# A helical minibinder against a Planctomycetota single-stranded DNA-binding protein

This site on the single-stranded DNA-binding protein from Planctomycetota posed a problem of mixed chemistry. Its strands displayed hydrophobic side chains among acids, bases and amides, so a binder had to cover greasy surface while accommodating the polar groups beside it. All structures and binding outcomes here were computed predictions, not experimental measurements.

Target sequence: MASYNRVILLGNLVRDIELKYTTSRLAVCQNAIAVNERRKNAAGEWVDETSFVDVTFFGRTAEVVAEYLGKGSPIFVEGKLKQDTWEKDGQKRSKLYVIVDRMQLIGSRNESKGSGAPRPQSNGNRFADQEQHVSPDMHVSEVGDGGFIDEDMPF

Starting binder, 63 residues: SMSFEEKLEYMLDALDNPERLPRLTPFDIAMLRRFFRGVDKDDPEKVDFARRHIDHLIRYYVQ

In silico complex, binder last:
Amino acid sequence: MASYNRVILLGNLVRDIELKYTTSRLAVCQNAIAVNERRKNAAGEWVDETSFVDVTFFGRTAEVVAEYLGKGSPIFVEGKLKQDTWEKDGQKRSKLYVIVDRMQLIGSRNESKGSGAPRPQSNGNRFADQEQHVSPDMHVSEVGDGGFIDEDMPF
Amino acid sequence: SMSFEEKLEYMLDALDNPERLPRLTPFDIAMLRRFFRGVDKDDPEKVDFARRHIDHLIRYYVQ
Repeated sequence: MASYNRVILLGNLVRDIELKYTTSRLAVCQNAIAVNERRKNAAGEWVDETSFVDVTFFGRTAEVVAEYLGKGSPIFVEGKLKQDTWEKDGQKRSKLYVIVDRMQLIGSRNESKGSGAPRPQSNGNRFADQEQHVSPDMHVSEVGDGGFIDEDMPF
Repeated sequence: SMSFEEKLEYMLDALDNPERLPRLTPFDIAMLRRFFRGVDKDDPEKVDFARRHIDHLIRYYVQ
């Protein structure tokens, strides 16, 4: 039986951009997208709701995000839900997030991020620190720990 | 059924009439308008992205 897993999000990046590299030199960017919606509550009133959806960019999309976008930048993405599970201190932990495989930039929200900067030299950062650890189920030990939520997750 | 170009025109018209989009915030409307106005250029990736999603955007958001 085939399954189908697609997530489409339109919103704004919520954290500062941090680009990391795996030991195999794959670029990784972990962030979240604030997704807004207005909906009518039980009392018939329109209310604003915001969801924060964890997202991960890999490879070229991670590099594009780091070069052109920043906190607050609008973005339109398509990807799939991924659940990672691991154990820390004897306790089972899990994280649900979207792996982005397609994206579209919506203008230049954060012009101060990289306008005119000498970005070519930043390619010397392929020496990724081991903090990049968003992984499929097999990379538990290969990717070092770090990132934003290093307390609760191995990535 | 509607062609993609007809759907694009329909979506852009709705984006110019916010009362038809009660579930979108003003920022969402502006983002979508900017995105769809950039379609139908020499950017096949943007065209493909729009083609993949326009039907459900219309169905879900346009009154």

The binder met the target through helix 2, helix 3 and the loop preceding helix 2. Each step edited the best design so far, and only improvements were carried forward.

Step 1. L57W enlarged a helix 3 leucine that rested against target F76. Set against the starting design, the variant was predicted to be inferior. It could not be placed reliably on the target, perhaps because the indole was too bulky for that space.

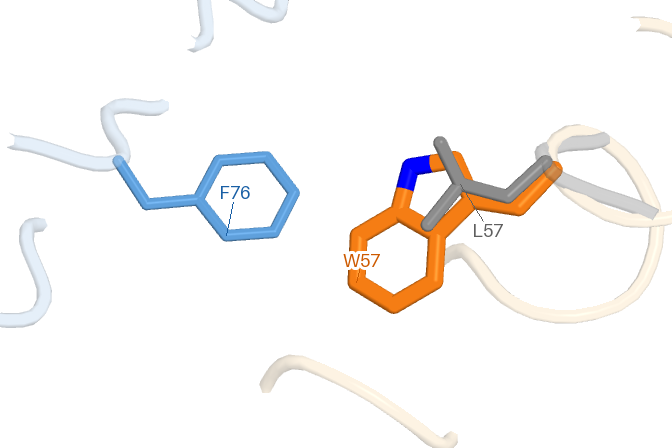
L57W laid onto the earlier pose, with the old side chain gray, the new one orange and target F76 blue. Only one of the repeated predictions is pictured each time, with dashes for its possible hydrogen bonds; the description keeps to bonds found in a majority of the models.

Step 2. R52N replaced a helix 3 arginine that formed a salt bridge with target E78 but lay near the target's positive R6 and R102. The variant won on predicted affinity and was kept. N52 only grazed R102, which gained a salt bridge with binder E45. Relief of charge repulsion may have outweighed the lost pairing.

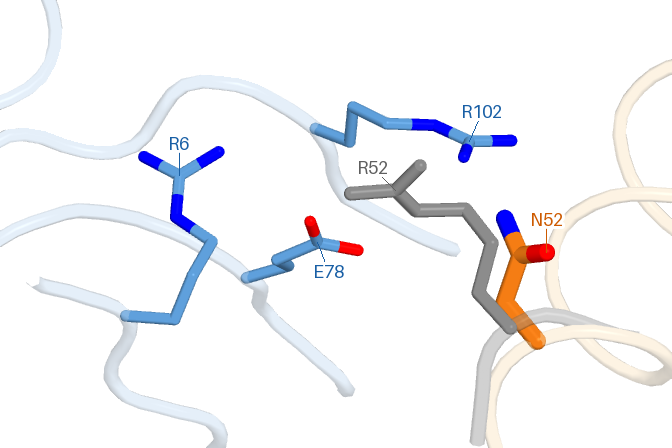
R52N beside target R6, E78 and R102.

Step 3. R23K, R34K and F35M came together. In the loop, R23 shared a backbone hydrogen bond with target R38; on helix 2, R34 touched target I106, and F35 target F76 and Q104. The variant showed far poorer predicted binding. No dependable pose emerged. Losing the aromatic ring was a plausible cause, but no edit was isolated.

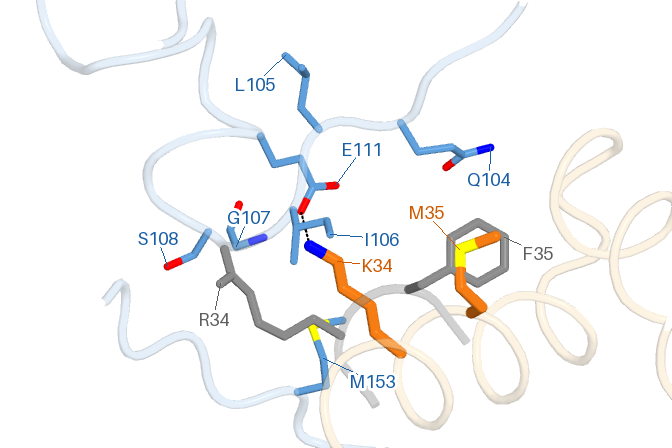
R34K and F35M near target Q104, I106 and G107.

Step 4. R23E reversed the charge of the loop residue whose backbone bonded to target R38. Compared with the best design so far, its computed binding was far inferior. Its placement was uncertain, and repulsion from nearby target E37 may have contributed.

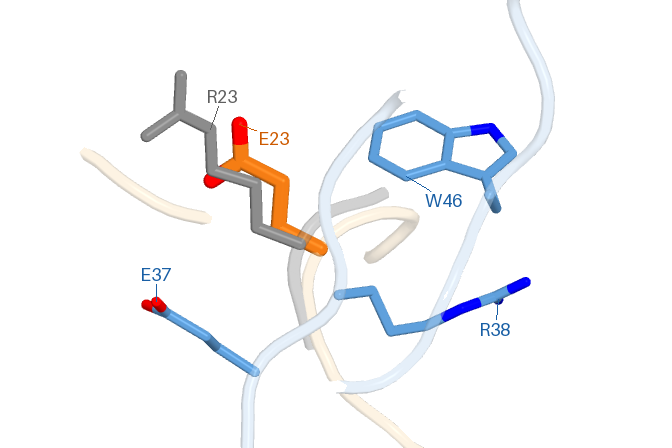
R23E beside target E37, R38 and W46.

Step 5. R23H put histidine at the same position opposite target R38. The variant lost on predicted affinity. H23 lay against target W46 without the backbone bond, and the binder shifted, gaining contacts with target L105 and I106 but losing one with G11 and a salt bridge to R102. Histidine apparently seated the loop less well.

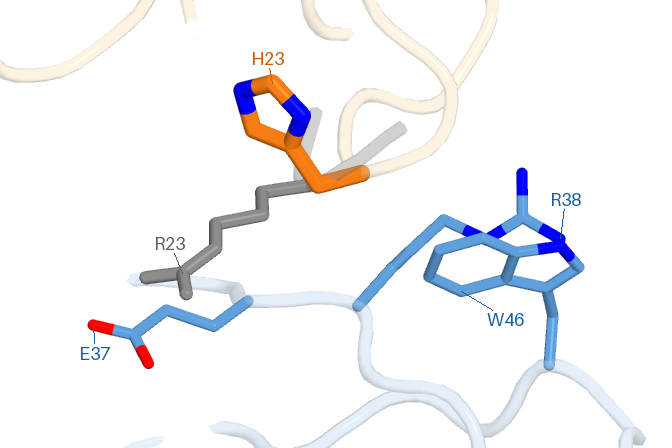
R23H with target E37, R38 and W46.

Step 6. Y60F removed the helix 3 hydroxyl that hydrogen-bonded to target E37. The variant showed essentially unchanged predicted binding and was not kept. F60 found no steady partner, the pose shifted, and binder L57 left target F76. The hydrogen bond seemed to be worth little, as is common where water competes.

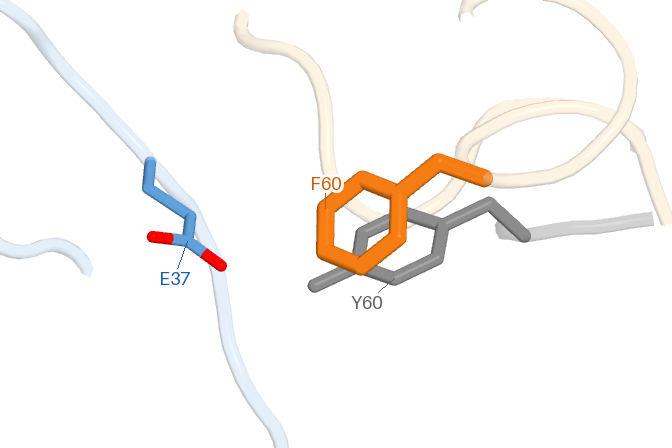
Y60F beside target E37.

Step 7. P22W, F27H and H53Y changed a loop proline against target W46, a helix 2 phenylalanine against target N12, and a helix 3 histidine that touched target I8 and hydrogen-bonded to E78. Beside the best design so far, the variant was predicted to be far inferior. No trustworthy pose resulted. Either enlarged side chain could have crowded the interface, but the effects could not be separated.

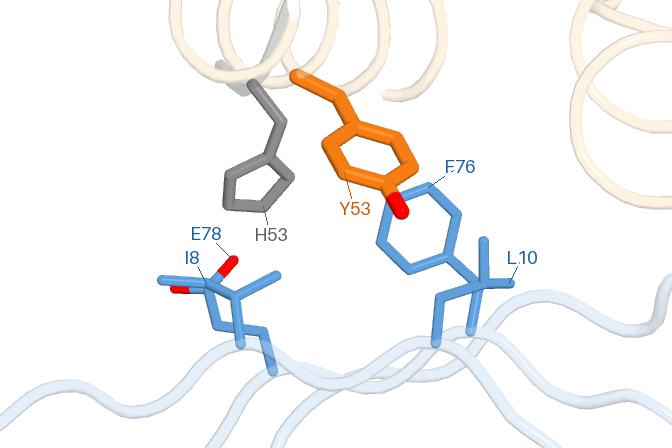
H53Y laid onto the earlier pose, with target I8, L10, F76 and E78.

Step 8. L32F, D48L and L57F altered a helix 2 leucine on target L10, a helix 3 aspartate paired with target R102, and the leucine on target F76. The variant lost heavily on predicted affinity. It had no convincing placement, and added bulk, the missing salt bridge or both might have been responsible.

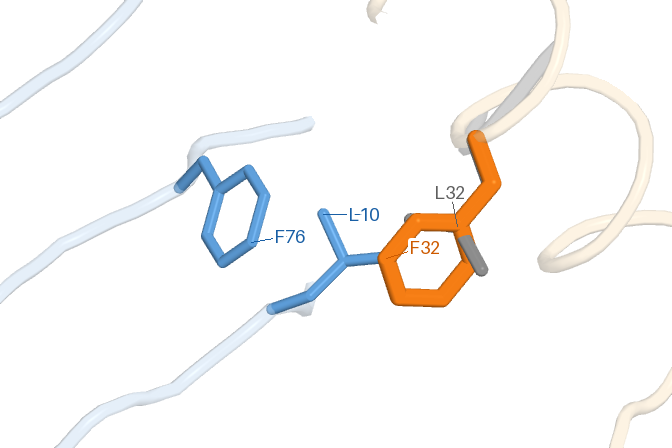
L32F beside target L10 and F76.

Step 9. F49I replaced the helix 3 ring that spanned target F76, V77, E78, R102 and Q104. The variant showed far poorer modelled binding. The complex was left ill defined, probably because a shorter, branched side chain could not cover two strands as the flat ring had.

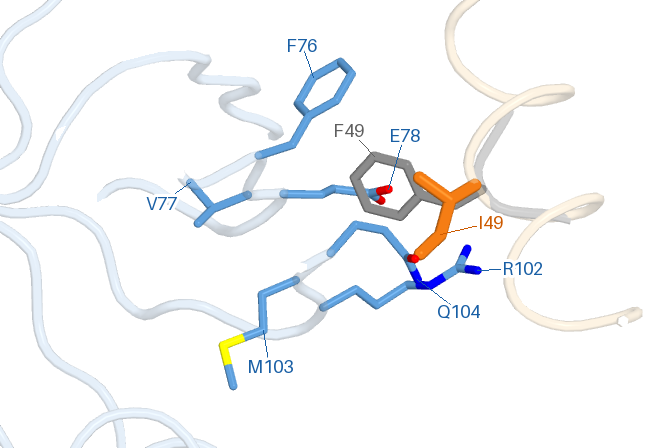
F49I laid onto the earlier pose, with target F76 to E78 and R102 to Q104.

Step 10. E9R, F27N and N52R changed a helix 1 glutamate with no steady target contact, the phenylalanine on target N12, and the asparagine grazing target R102. Set against the best design so far, the variant was predicted to be superior, and all three edits were kept. N27 hydrogen-bonded to N12, R52 regained its bridge to target E78 along with its positive neighbours, and R9 stayed out of contact. Binder L32 reached target F76, while binder E45 lost its bridge. Pairing the two amides plausibly helped, but no edit could be credited alone, least of all the reversal of step 2.

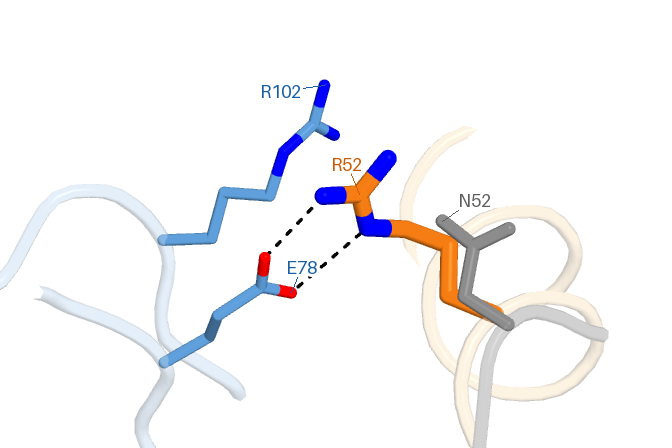
N52R beside target E78 and R102.

Step 11. H53W enlarged the histidine that contacted target I8 and E78. The variant lost on computed affinity. W53 kept both contacts and the hydrogen bond, and binder R23 gained a salt bridge with target E37, so the contacts did not explain the loss.

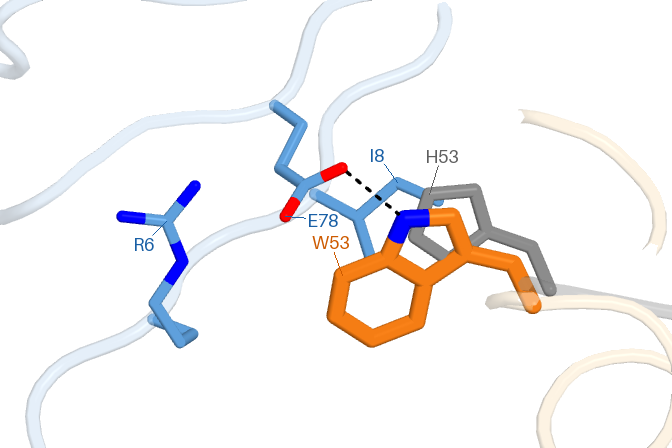
H53W with target R6, I8 and E78.

Step 12. R23D, M31Q and D48Y replaced the arginine bonded to target R38, a helix 2 methionine nestled among target L10, G11, P74 and I106, and the aspartate paired with target R102. The variant showed far poorer predicted binding. Its position could not be settled. An acid near target E37, an amide in a hydrophobic patch and a lost salt bridge were all possible causes.

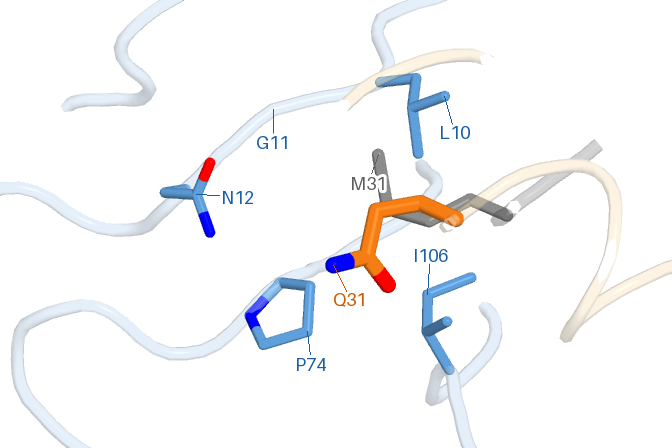
M31Q among target L10, G11, P74 and I106.

Step 13. L24A, R34N and F35I changed a loop leucine that brushed target R38, the arginine on target I106, and the ring on target F76 and Q104. Relative to the best design so far, modelled binding was far inferior. A24 still brushed R38, N34 added a bond to the backbone of target G107, and I35 touched F76 and I106. Other contacts formed too, but binder L32, K46 and F49 lost target F76, Q104 and V77, respectively. The rearranged packing may have fitted less well, though no single edit could be blamed.

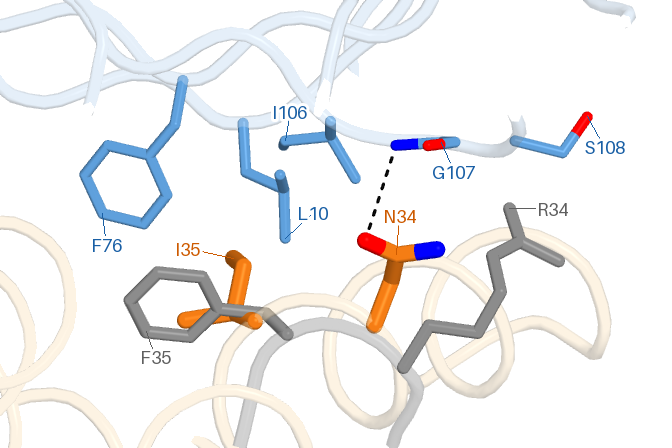
F35I and R34N near target F76, I106 and G107, with the old binder laid onto the new pose.

Step 14. R23W put an indole on the loop residue bonded to target R38. The variant lost by a wide margin on predicted affinity. The backbone bond survived, so the contacts offered no explanation, though the result suggested that the arginine side chain itself mattered.

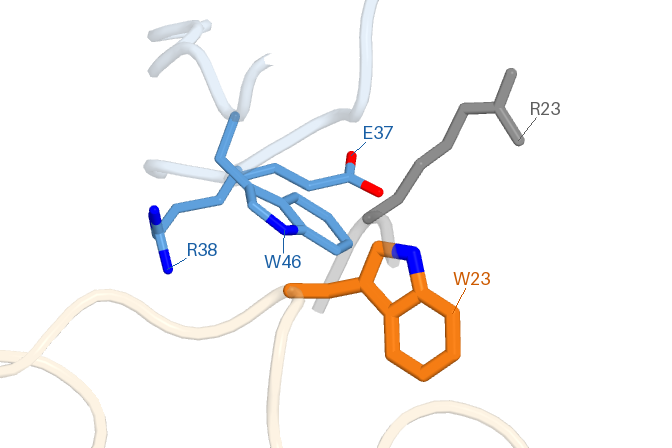
R23W beside target E37, R38 and W46.

Step 15. D28N neutralized a helix 2 aspartate that only skimmed target L10 and N36. The variant showed better predicted binding and was carried forward. N28 hydrogen-bonded to the backbone of N36, probably because an amide can donate a hydrogen bond where a carboxylate cannot.

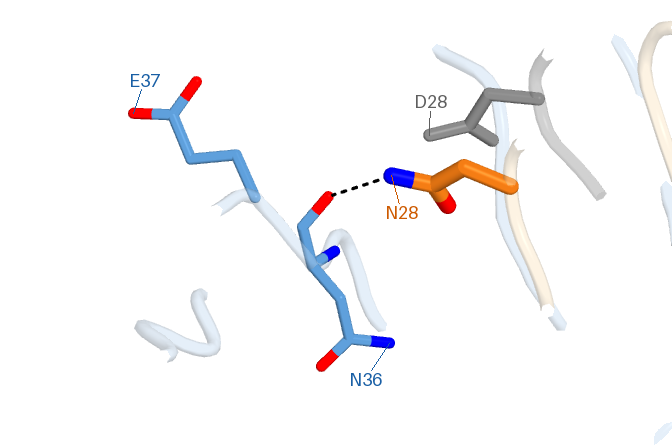
D28N beside target N36 and E37.

Step 16. E45W replaced a helix 3 glutamate in light contact with target Q104 and S122. Weighed against the best design so far, its computed binding was inferior. W45 lay against target N123, G124 and R126 and bonded to the N123 backbone, while binder L32 lost target F76. Contacts with a probably flexible segment may have been poor compensation for packing on the strands.

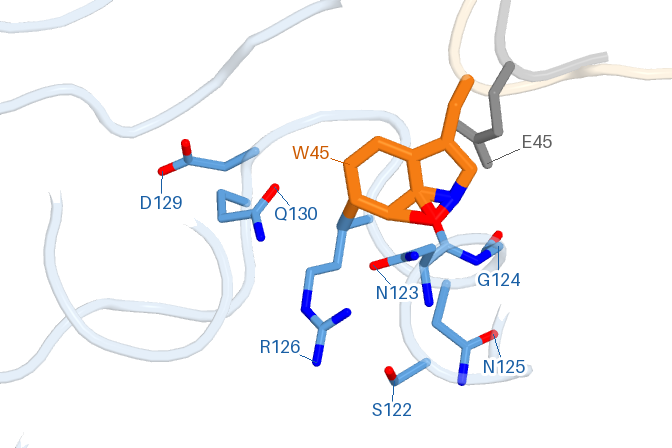
E45W near target S122, N123, G124 and R126.

Step 17. R23G, F35M and D48E changed the arginine now touching both target R38 and W46, the ring on target F76 and Q104, and the aspartate bridging to target R102. The variant lost heavily on predicted affinity. G23 kept only the backbone bond, M35 kept only F76, and E48 scarcely met R102; binder F49 also lost target V77 and E78. The interface seemed to loosen at several points, with each edit's share unknown.

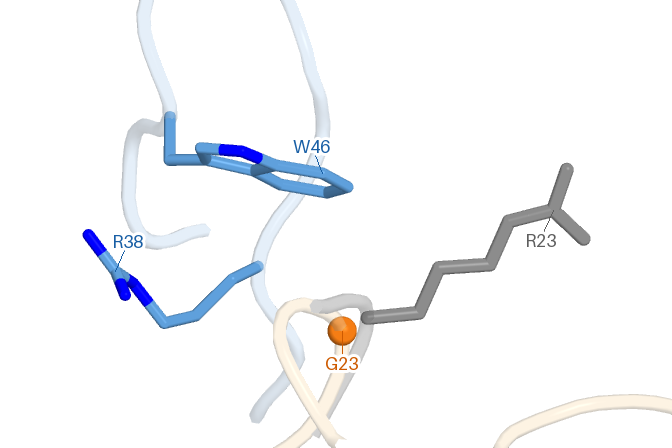
R23G beside target R38 and W46.

The best design overall came from step 15 and was predicted to bind far better than the start, with a confidently modelled interface. It carried E9R, F27N and D28N, position 52 having returned to arginine.

Final binder: SMSFEEKLRYMLDALDNPERLPRLTPNNIAMLRRFFRGVDKDDPEKVDFARRHIDHLIRYYVQ

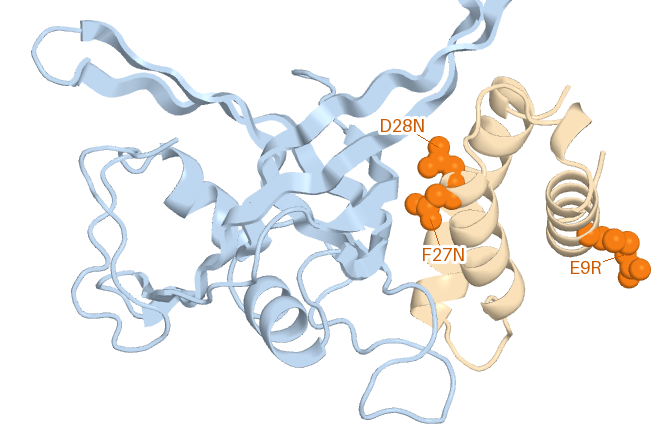
The final complex, with the target pale blue, the binder pale orange and side chains differing from the start as orange spheres.

The predictions favored a hydrophobic centre with well-matched polar edges. At the centre, binder F49 laid an aromatic ring across the strands bearing target F76 and Q104, while binder M31, L32 and F35 covered target L10, P74, F76 and I106. The case for F49 rested on an isolated edit; the other three were changed only in combinations.

At the edges, the predictions favored asparagine at binder position 28 for the backbone of target N36, histidine at 53 for target E78, and arginine at 23 beside target R38 and W46, where every variant carrying a replacement fared worse. Binder N27 facing target N12 and binder D48 facing target R102 had less direct support. Position 52 accepted asparagine or arginine, and the hydroxyl of binder Y60 appeared dispensable. The predictions argued against tryptophan at binder positions 23, 45, 53 and 57, against an acid at 23, and against trading central packing for extra contacts at the rim.